# Side-chain edits in a minibinder against a Comamonadaceae phosphohydrolase

The surface that the binder covered on this Comamonadaceae phosphohydrolase was built from helices and adjoining loops. It mixed charged side chains of both signs with a less polar stretch of alanine, tyrosine and proline.

Target sequence: MNAPGNRSPLADSDWRYLEKIPLEELSRQDWLMLEQQRALYLARHQADQALRLLSASENDPCFGYQVNNYRHCLQSATMVLRDGLSDEDVVVALLHDVGFIACPLLHGDFAASLLGAYVSDRNHWMLRHHATFQNLHSPNMPGVDQHGRERWRGNPYFDWTAEFVARYDQAAADPAYPCEPIETFVPMVRAIFSRPPVDRRSIKQEIP

Starting binder: GKTEAELKNDYRHDAEIALRMVRSKLTDPDRLAEVDRKFAELIALIDAPGPLDVDAFRAIHRELWAIRD

Predicted starting complex, target first:
Amino acid sequence: MNAPGNRSPLADSDWRYLEKIPLEELSRQDWLMLEQQRALYLARHQADQALRLLSASENDPCFGYQVNNYRHCLQSATMVLRDGLSDEDVVVALLHDVGFIACPLLHGDFAASLLGAYVSDRNHWMLRHHATFQNLHSPNMPGVDQHGRERWRGNPYFDWTAEFVARYDQAAADPAYPCEPIETFVPMVRAIFSRPPVDRRSIKQEIP
Amino acid sequence: GKTEAELKNDYRHDAEIALRMVRSKLTDPDRLAEVDRKFAELIALIDAPGPLDVDAFRAIHRELWAIRD
Repeated sequence: MNAPGNRSPLADSDWRYLEKIPLEELSRQDWLMLEQQRALYLARHQADQALRLLSASENDPCFGYQVNNYRHCLQSATMVLRDGLSDEDVVVALLHDVGFIACPLLHGDFAASLLGAYVSDRNHWMLRHHATFQNLHSPNMPGVDQHGRERWRGNPYFDWTAEFVARYDQAAADPAYPCEPIETFVPMVRAIFSRPPVDRRSIKQEIP
Repeated sequence: GKTEAELKNDYRHDAEIALRMVRSKLTDPDRLAEVDRKFAELIALIDAPGPLDVDAFRAIHRELWAIRD
């Protein structure tokens, strides 16, 4: 008999619960049940967790910038949307900086890890490297190589990453810009996280 | 939904951002003049009576950004 206090209002009424505690005692059938039940939850709720990461910054201070990170991300997504780029490009723009507070030293890696299984190689690569490309636009920033992006010249994703940073990232700091509300993007975020994931841990290595 | 006037105001902000960002990286007078001419074309599309020709706007907007490259 499961304890009533362990039931979440987000739980499916059909879920089954283990009676074993140690992971070593779980049968193969136990693991298959757990995987299936979590997969159903992810299909319904993963996008909302990603959106909550962005929404957590809604009332953050600007830290000296003219906009906070929430406004910055909405502006990036809105600018991509109005240029008529793909829904995937819009979602990537919306979530590219969600690691600004949560993972400040590796915010590109944070966004790339959050989205990487659900987006194209082009956008996965862009997310992972966009901080390096942004340094071109920060000539007086101490301790960074302004031209660090040049090691990547010739990479098939160089031009998109340069365009994203120049046009949609570093330009997205205007407090007067009429951003779309986050609600405009919710169906797009849900569509992206509903894609079959690519398991990057098992993918055969591609040519450099 | 948005009215036509509200939509045109949104696209005006996009044009103004492009102008500011592209001009800030240029010193060549001929390229600066080209940016200003493309901006004027965008504003002319916005100020024209009737619905905004979004496809034409997007094409010119892309060309303006490309001047920086």

All structures and effects on binding described here were predicted by computer, and none was measured in a laboratory.

At the start, the binder's first helix lay across target Arg82 and the loop bearing Asp174, Tyr177 and Pro178. Its third helix met target Arg82, Asp83, His137 and Arg167. Each candidate carried one edit and was compared with the working design, the best binder up to that point.

## 1. p.Arg68Gln

With p.Arg68Gln, the candidate ranked better and became the working design. Near the end of the third helix, arginine had hydrogen-bonded to target His137, whereas glutamine only grazed Ala166 and Gln170. Elsewhere, binder Tyr11 gained a hydrogen bond to the backbone of target Arg82, and binder His13 gained contacts with target Asp174 and Ala176. Removing the long, charged side chain may have let the binder settle differently.

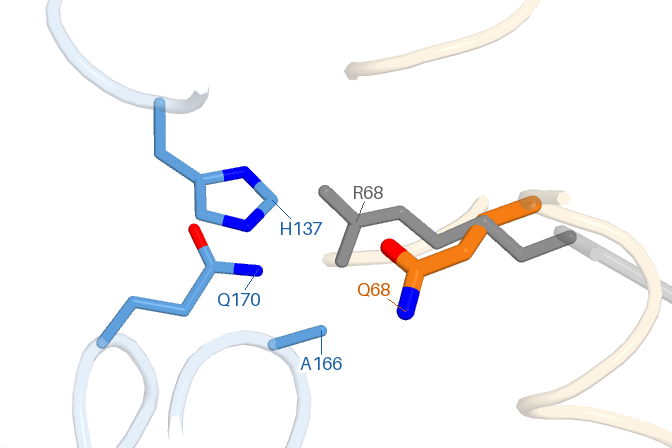
The p.Arg68Gln edit, with the old side chain gray, the new one orange, and target His137, Ala166 and Gln170 blue. In every panel, a dashed line is a polar contact in that particular model; some don't hold up in repeat predictions, and the text doesn't count them.

## 2. p.His61Asp

The p.His61Asp candidate ranked worse. In the third helix, histidine had hydrogen-bonded to target Asp83. Aspartate formed a salt bridge with target Arg167 but placed a negative charge beside Asp83, and the repulsion probably outweighed the gain. Binder Arg62 and Trp65 also lost contacts.

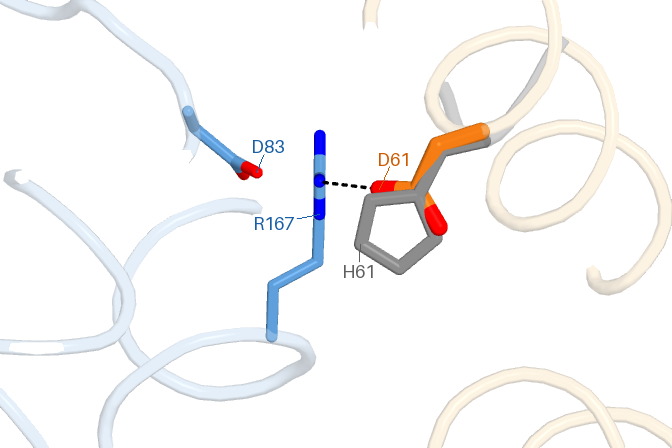
The p.His61Asp edit beside target Asp83 and Arg167.

## 3. p.Trp65Gln

After p.Trp65Gln, the design ranked far worse. This third-helix tryptophan had rested against target Arg167 and Ala171, and without it the binder could not be placed reliably. Its broad aromatic ring likely supplied a packing surface that glutamine lacked.

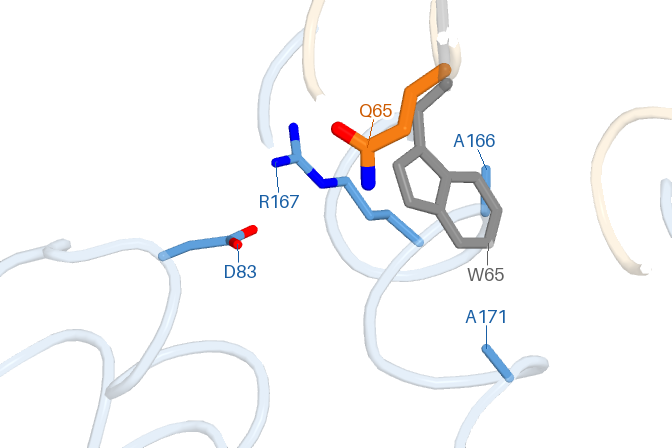
The p.Trp65Gln variant laid onto the earlier pose, with target Asp83, Ala166, Arg167 and Ala171.

## 4. p.Asp10Met

The edit p.Asp10Met ranked worse. Methionine preserved the first helix's packing against target Arg82 and Pro178 but lost the salt bridge to Arg82, suggesting that packing alone was insufficient here. The hydrogen bond from binder Tyr11 to the target backbone also disappeared.

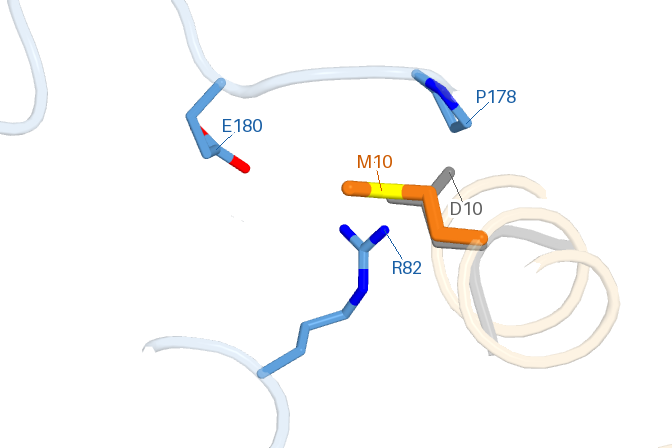
The p.Asp10Met edit with target Arg82, Pro178 and Glu180.

## 5. p.Ile17Leu

The candidate carrying p.Ile17Leu ranked better, and the edit was kept. Both side chains lay against target Tyr177 from the first helix, so the contacts did not explain the gain. Leucine branches farther from the backbone and generally suits helices better, which may have helped.

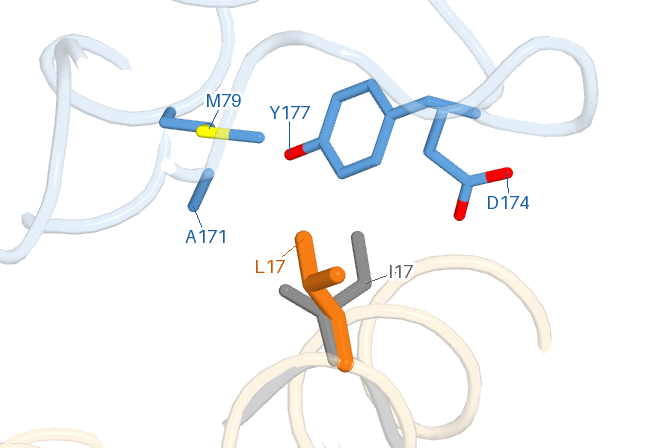
The p.Ile17Leu edit among target Met79, Ala171, Asp174 and Tyr177.

## 6. p.His61Tyr

With p.His61Tyr, the binder ranked worse. Tyrosine leaned on target Asp83 without reproducing histidine's hydrogen bond. Although binder Arg62 gained a hydrogen bond to that residue's backbone, a bulky neutral ring seemed a poorer partner for the carboxylate.

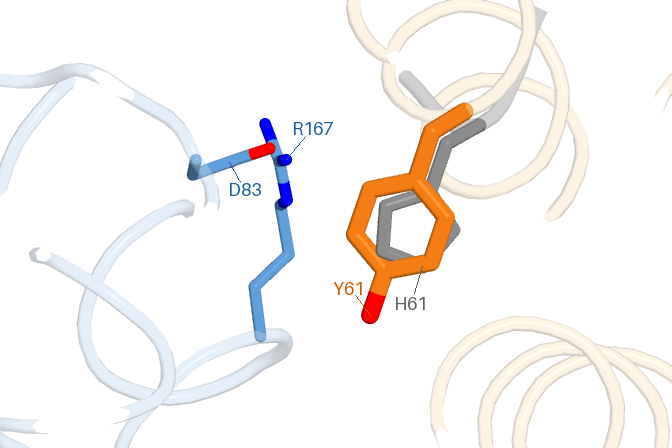
The p.His61Tyr edit beside target Asp83 and Arg167.

## 7. p.Trp65Arg

The p.Trp65Arg candidate ranked far worse. Tryptophan's packing against target Arg167 and Ala171 gave way to a complex with no dependable arrangement. As with glutamine, loss of the large ring was the likely cause, perhaps compounded by a positive charge near Arg167.

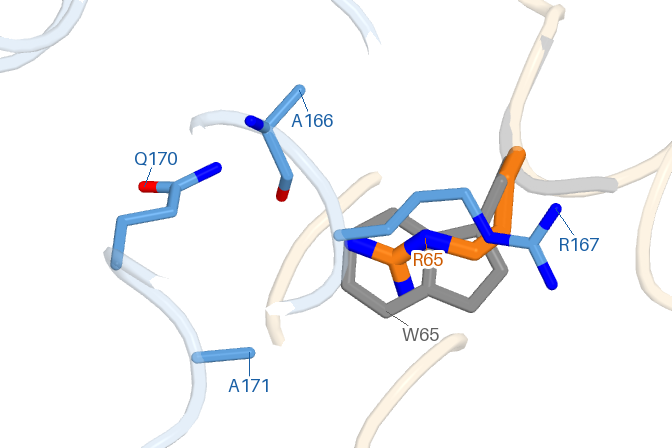
The p.Trp65Arg variant laid onto the earlier pose, with target Ala166, Arg167, Gln170 and Ala171.

## 8. p.Arg20Lys

The edit p.Arg20Lys left the ranking about the same and was not kept. Arginine in the first helix had formed a salt bridge with target Asp174, while lysine found no lasting partner. Binder His61 also lost its hydrogen bond to target Asp83. Evidently, some modelled contacts could vanish at little cost.

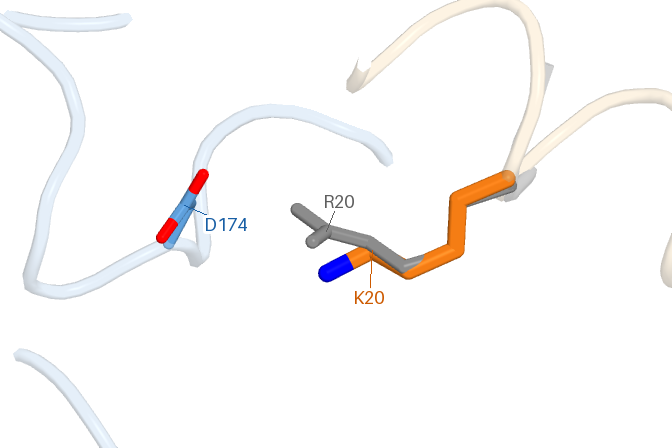
The p.Arg20Lys edit near target Asp174.

## 9. p.Gln68Ser

With p.Gln68Ser, the candidate ranked about level, so glutamine stayed. Serine gave up the faint contacts with target Ala166 and Gln170. The earlier gain at this position therefore probably owed more to removing arginine than to adding glutamine.

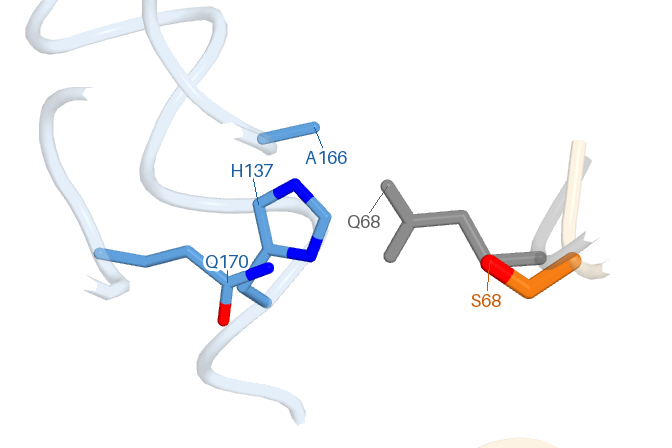
The p.Gln68Ser edit with target His137, Ala166 and Gln170.

## 10. p.His61Lys

The edit p.His61Lys ranked better and entered the working design. A salt bridge to target Asp83 replaced the hydrogen bond. The first helix also adjusted: binder Leu17 gained packing against target Ala171, while binder His13 and Asp14 lost some contacts. Taken with the aspartate and tyrosine results, this suggested a preference for positive charge opposite Asp83.

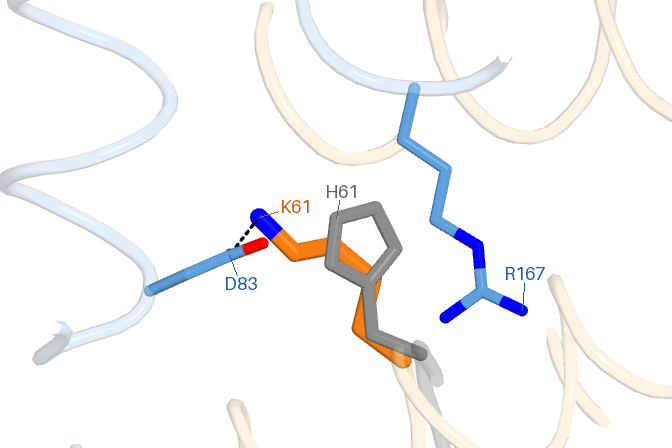
The p.His61Lys edit beside target Asp83 and Arg167.

## 11. p.Leu52Phe

The ranking hardly moved with p.Leu52Phe, which was set aside. Neither side chain at this binder loop position made a persistent contact with the target, so the aromatic ring apparently added nothing to the interface.

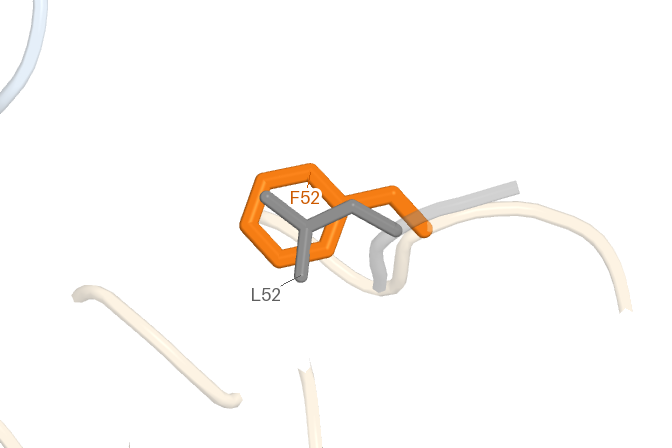
The p.Leu52Phe edit, with no target residue close enough to draw.

## 12. p.Asp69Ser

The p.Asp69Ser candidate ranked about the same and was not carried forward. The binder's terminal aspartate had paired with target Arg167 at the start, but no longer held a steady contact in the working design. Serine made none either.

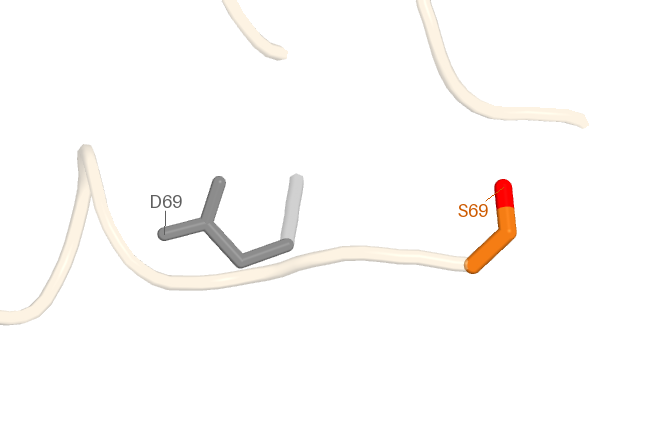
The p.Asp69Ser edit, with the old binder laid onto the new pose and no target residue near enough to draw.

## 13. p.Asp10Glu

After p.Asp10Glu, the ranking was essentially unchanged, and aspartate stayed. Glutamate retained the salt bridge to target Arg82 and the packing against Pro178, and likewise sat near the negative Glu180. Extra length seemed tolerable while the charge remained.

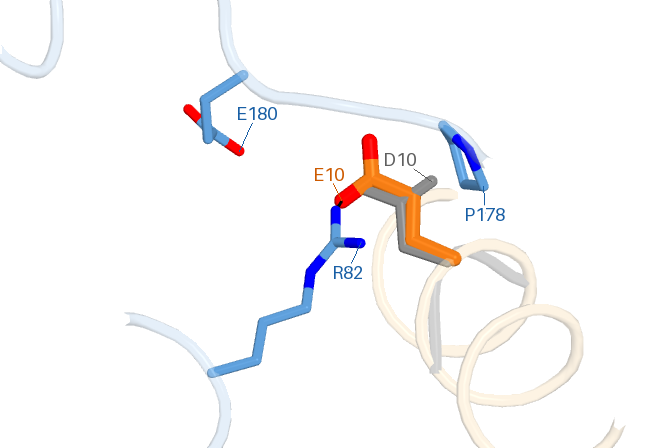
The p.Asp10Glu edit with target Arg82, Pro178 and Glu180.

## 14. p.Asp14Glu

With p.Asp14Glu, the candidate ranked far worse. This first-helix aspartate had both touched and hydrogen-bonded to target Tyr177. Glutamate kept those interactions and added a salt bridge to target Arg82, so its own contacts did not explain the drop. Binder Leu17 lost its packing against target Ala171, but that had also happened harmlessly with p.Leu52Phe.

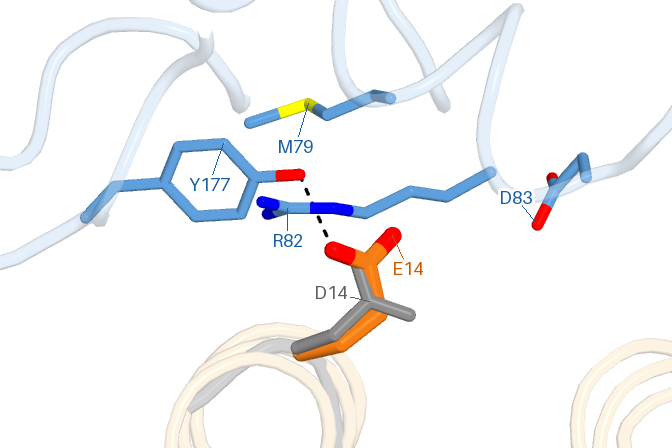
The p.Asp14Glu edit among target Met79, Arg82, Asp83 and Tyr177.

## 15. p.Asp69Pro

The edit p.Asp69Pro made no clear difference to the ranking and was dropped. Neither residue engaged the target consistently, although binder Lys25 lost a hydrogen bond to target His137. Proline can disrupt a helix, but at the chain's end it probably had little to disturb.

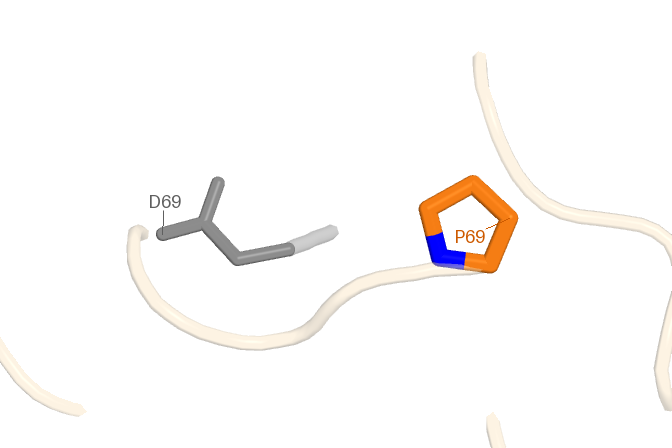
The p.Asp69Pro edit, with the old binder laid onto the new pose and no target residue near enough to draw.

## 16. p.Asp10Asn

The p.Asp10Asn candidate ranked worse. Asparagine, similar in size to aspartate but neutral, still lay against target Arg82 and Pro178 without forming the salt bridge. Both neutral replacements had now ranked worse while glutamate held level, pointing to negative charge as the useful property.

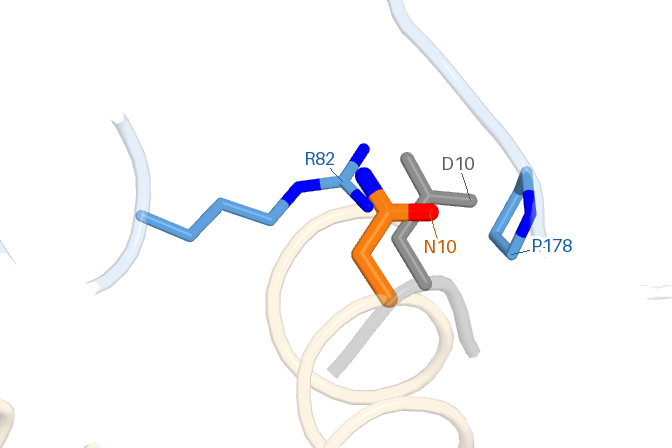
The p.Asp10Asn edit beside target Arg82 and Pro178.

## 17. p.Arg62Ile

Carrying p.Arg62Ile, the binder ranked far worse. Both residues merely brushed target Arg167, leaving the large effect unexplained by contacts. A hydrophobic, beta-branched side chain may have suited this part of the third helix poorly.

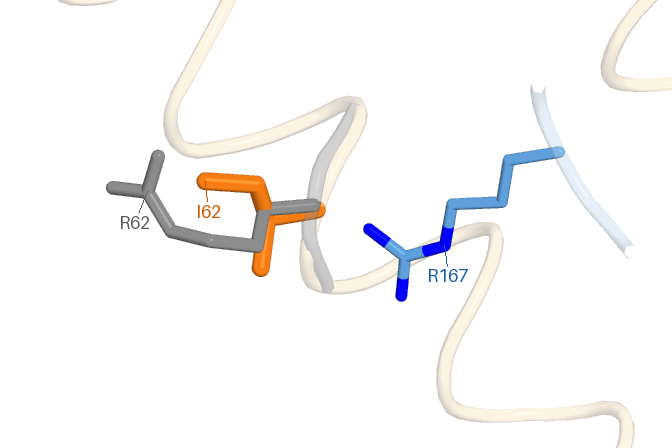
The p.Arg62Ile edit near target Arg167.

## 18. p.Asp14Leu

The edit p.Asp14Leu ranked far worse. Leucine's side chain could not supply aspartate's hydrogen bond to target Tyr177, and the binder's placement became uncertain. Given the glutamate result, the position appeared to need both short reach and polarity.

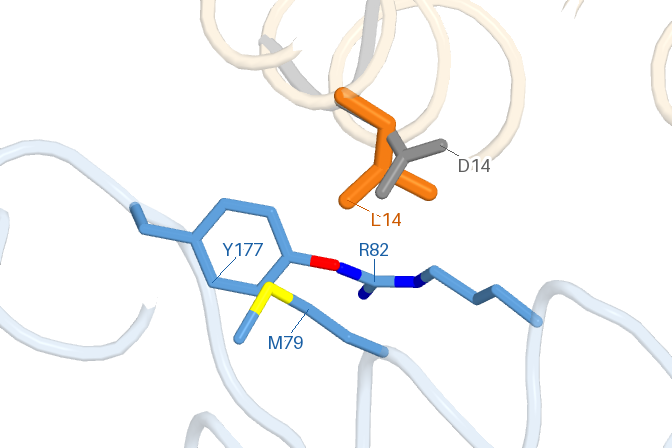
The p.Asp14Leu variant laid onto the earlier pose, with target Met79, Arg82 and Tyr177.

## The resulting design and the target's preferences

The best design combined p.Ile17Leu, p.His61Lys and p.Arg68Gln. It ranked far better than the start, and its interface was predicted with confidence.

Final binder: GKTEAELKNDYRHDAELALRMVRSKLTDPDRLAEVDRKFAELIALIDAPGPLDVDAFRAIKRELWAIQD

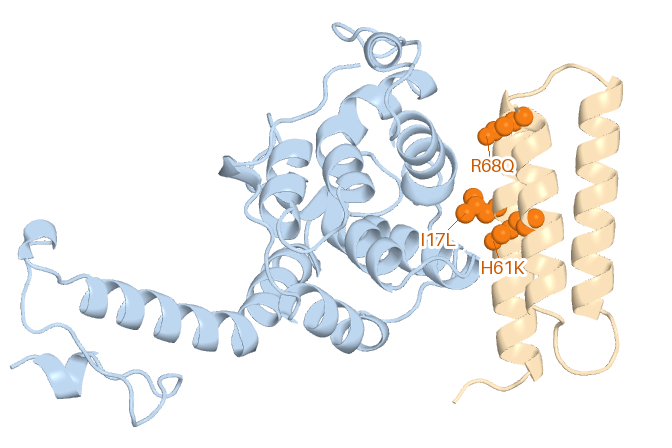
The final complex, with the target pale blue, the binder pale orange, and side chains that differ from the start as orange spheres.

On the binder's first helix, the predictions favored an acidic residue at position 10 opposite target Arg82, with aspartate at 14 and leucine at 17 against target Tyr177. On the third helix, they favored lysine at 61 opposite target Asp83 and tryptophan at 65 against target Arg167. They also preferred arginine to isoleucine at 62, and glutamine or serine to arginine at 68. Binder positions 20, 52 and 69 tolerated the edits tried.

For predicted binding, the changes to avoid were neutralizing position 10, making 14 longer or hydrophobic, placing aspartate or tyrosine at 61, and trading the ring at 65 for a flexible polar side chain.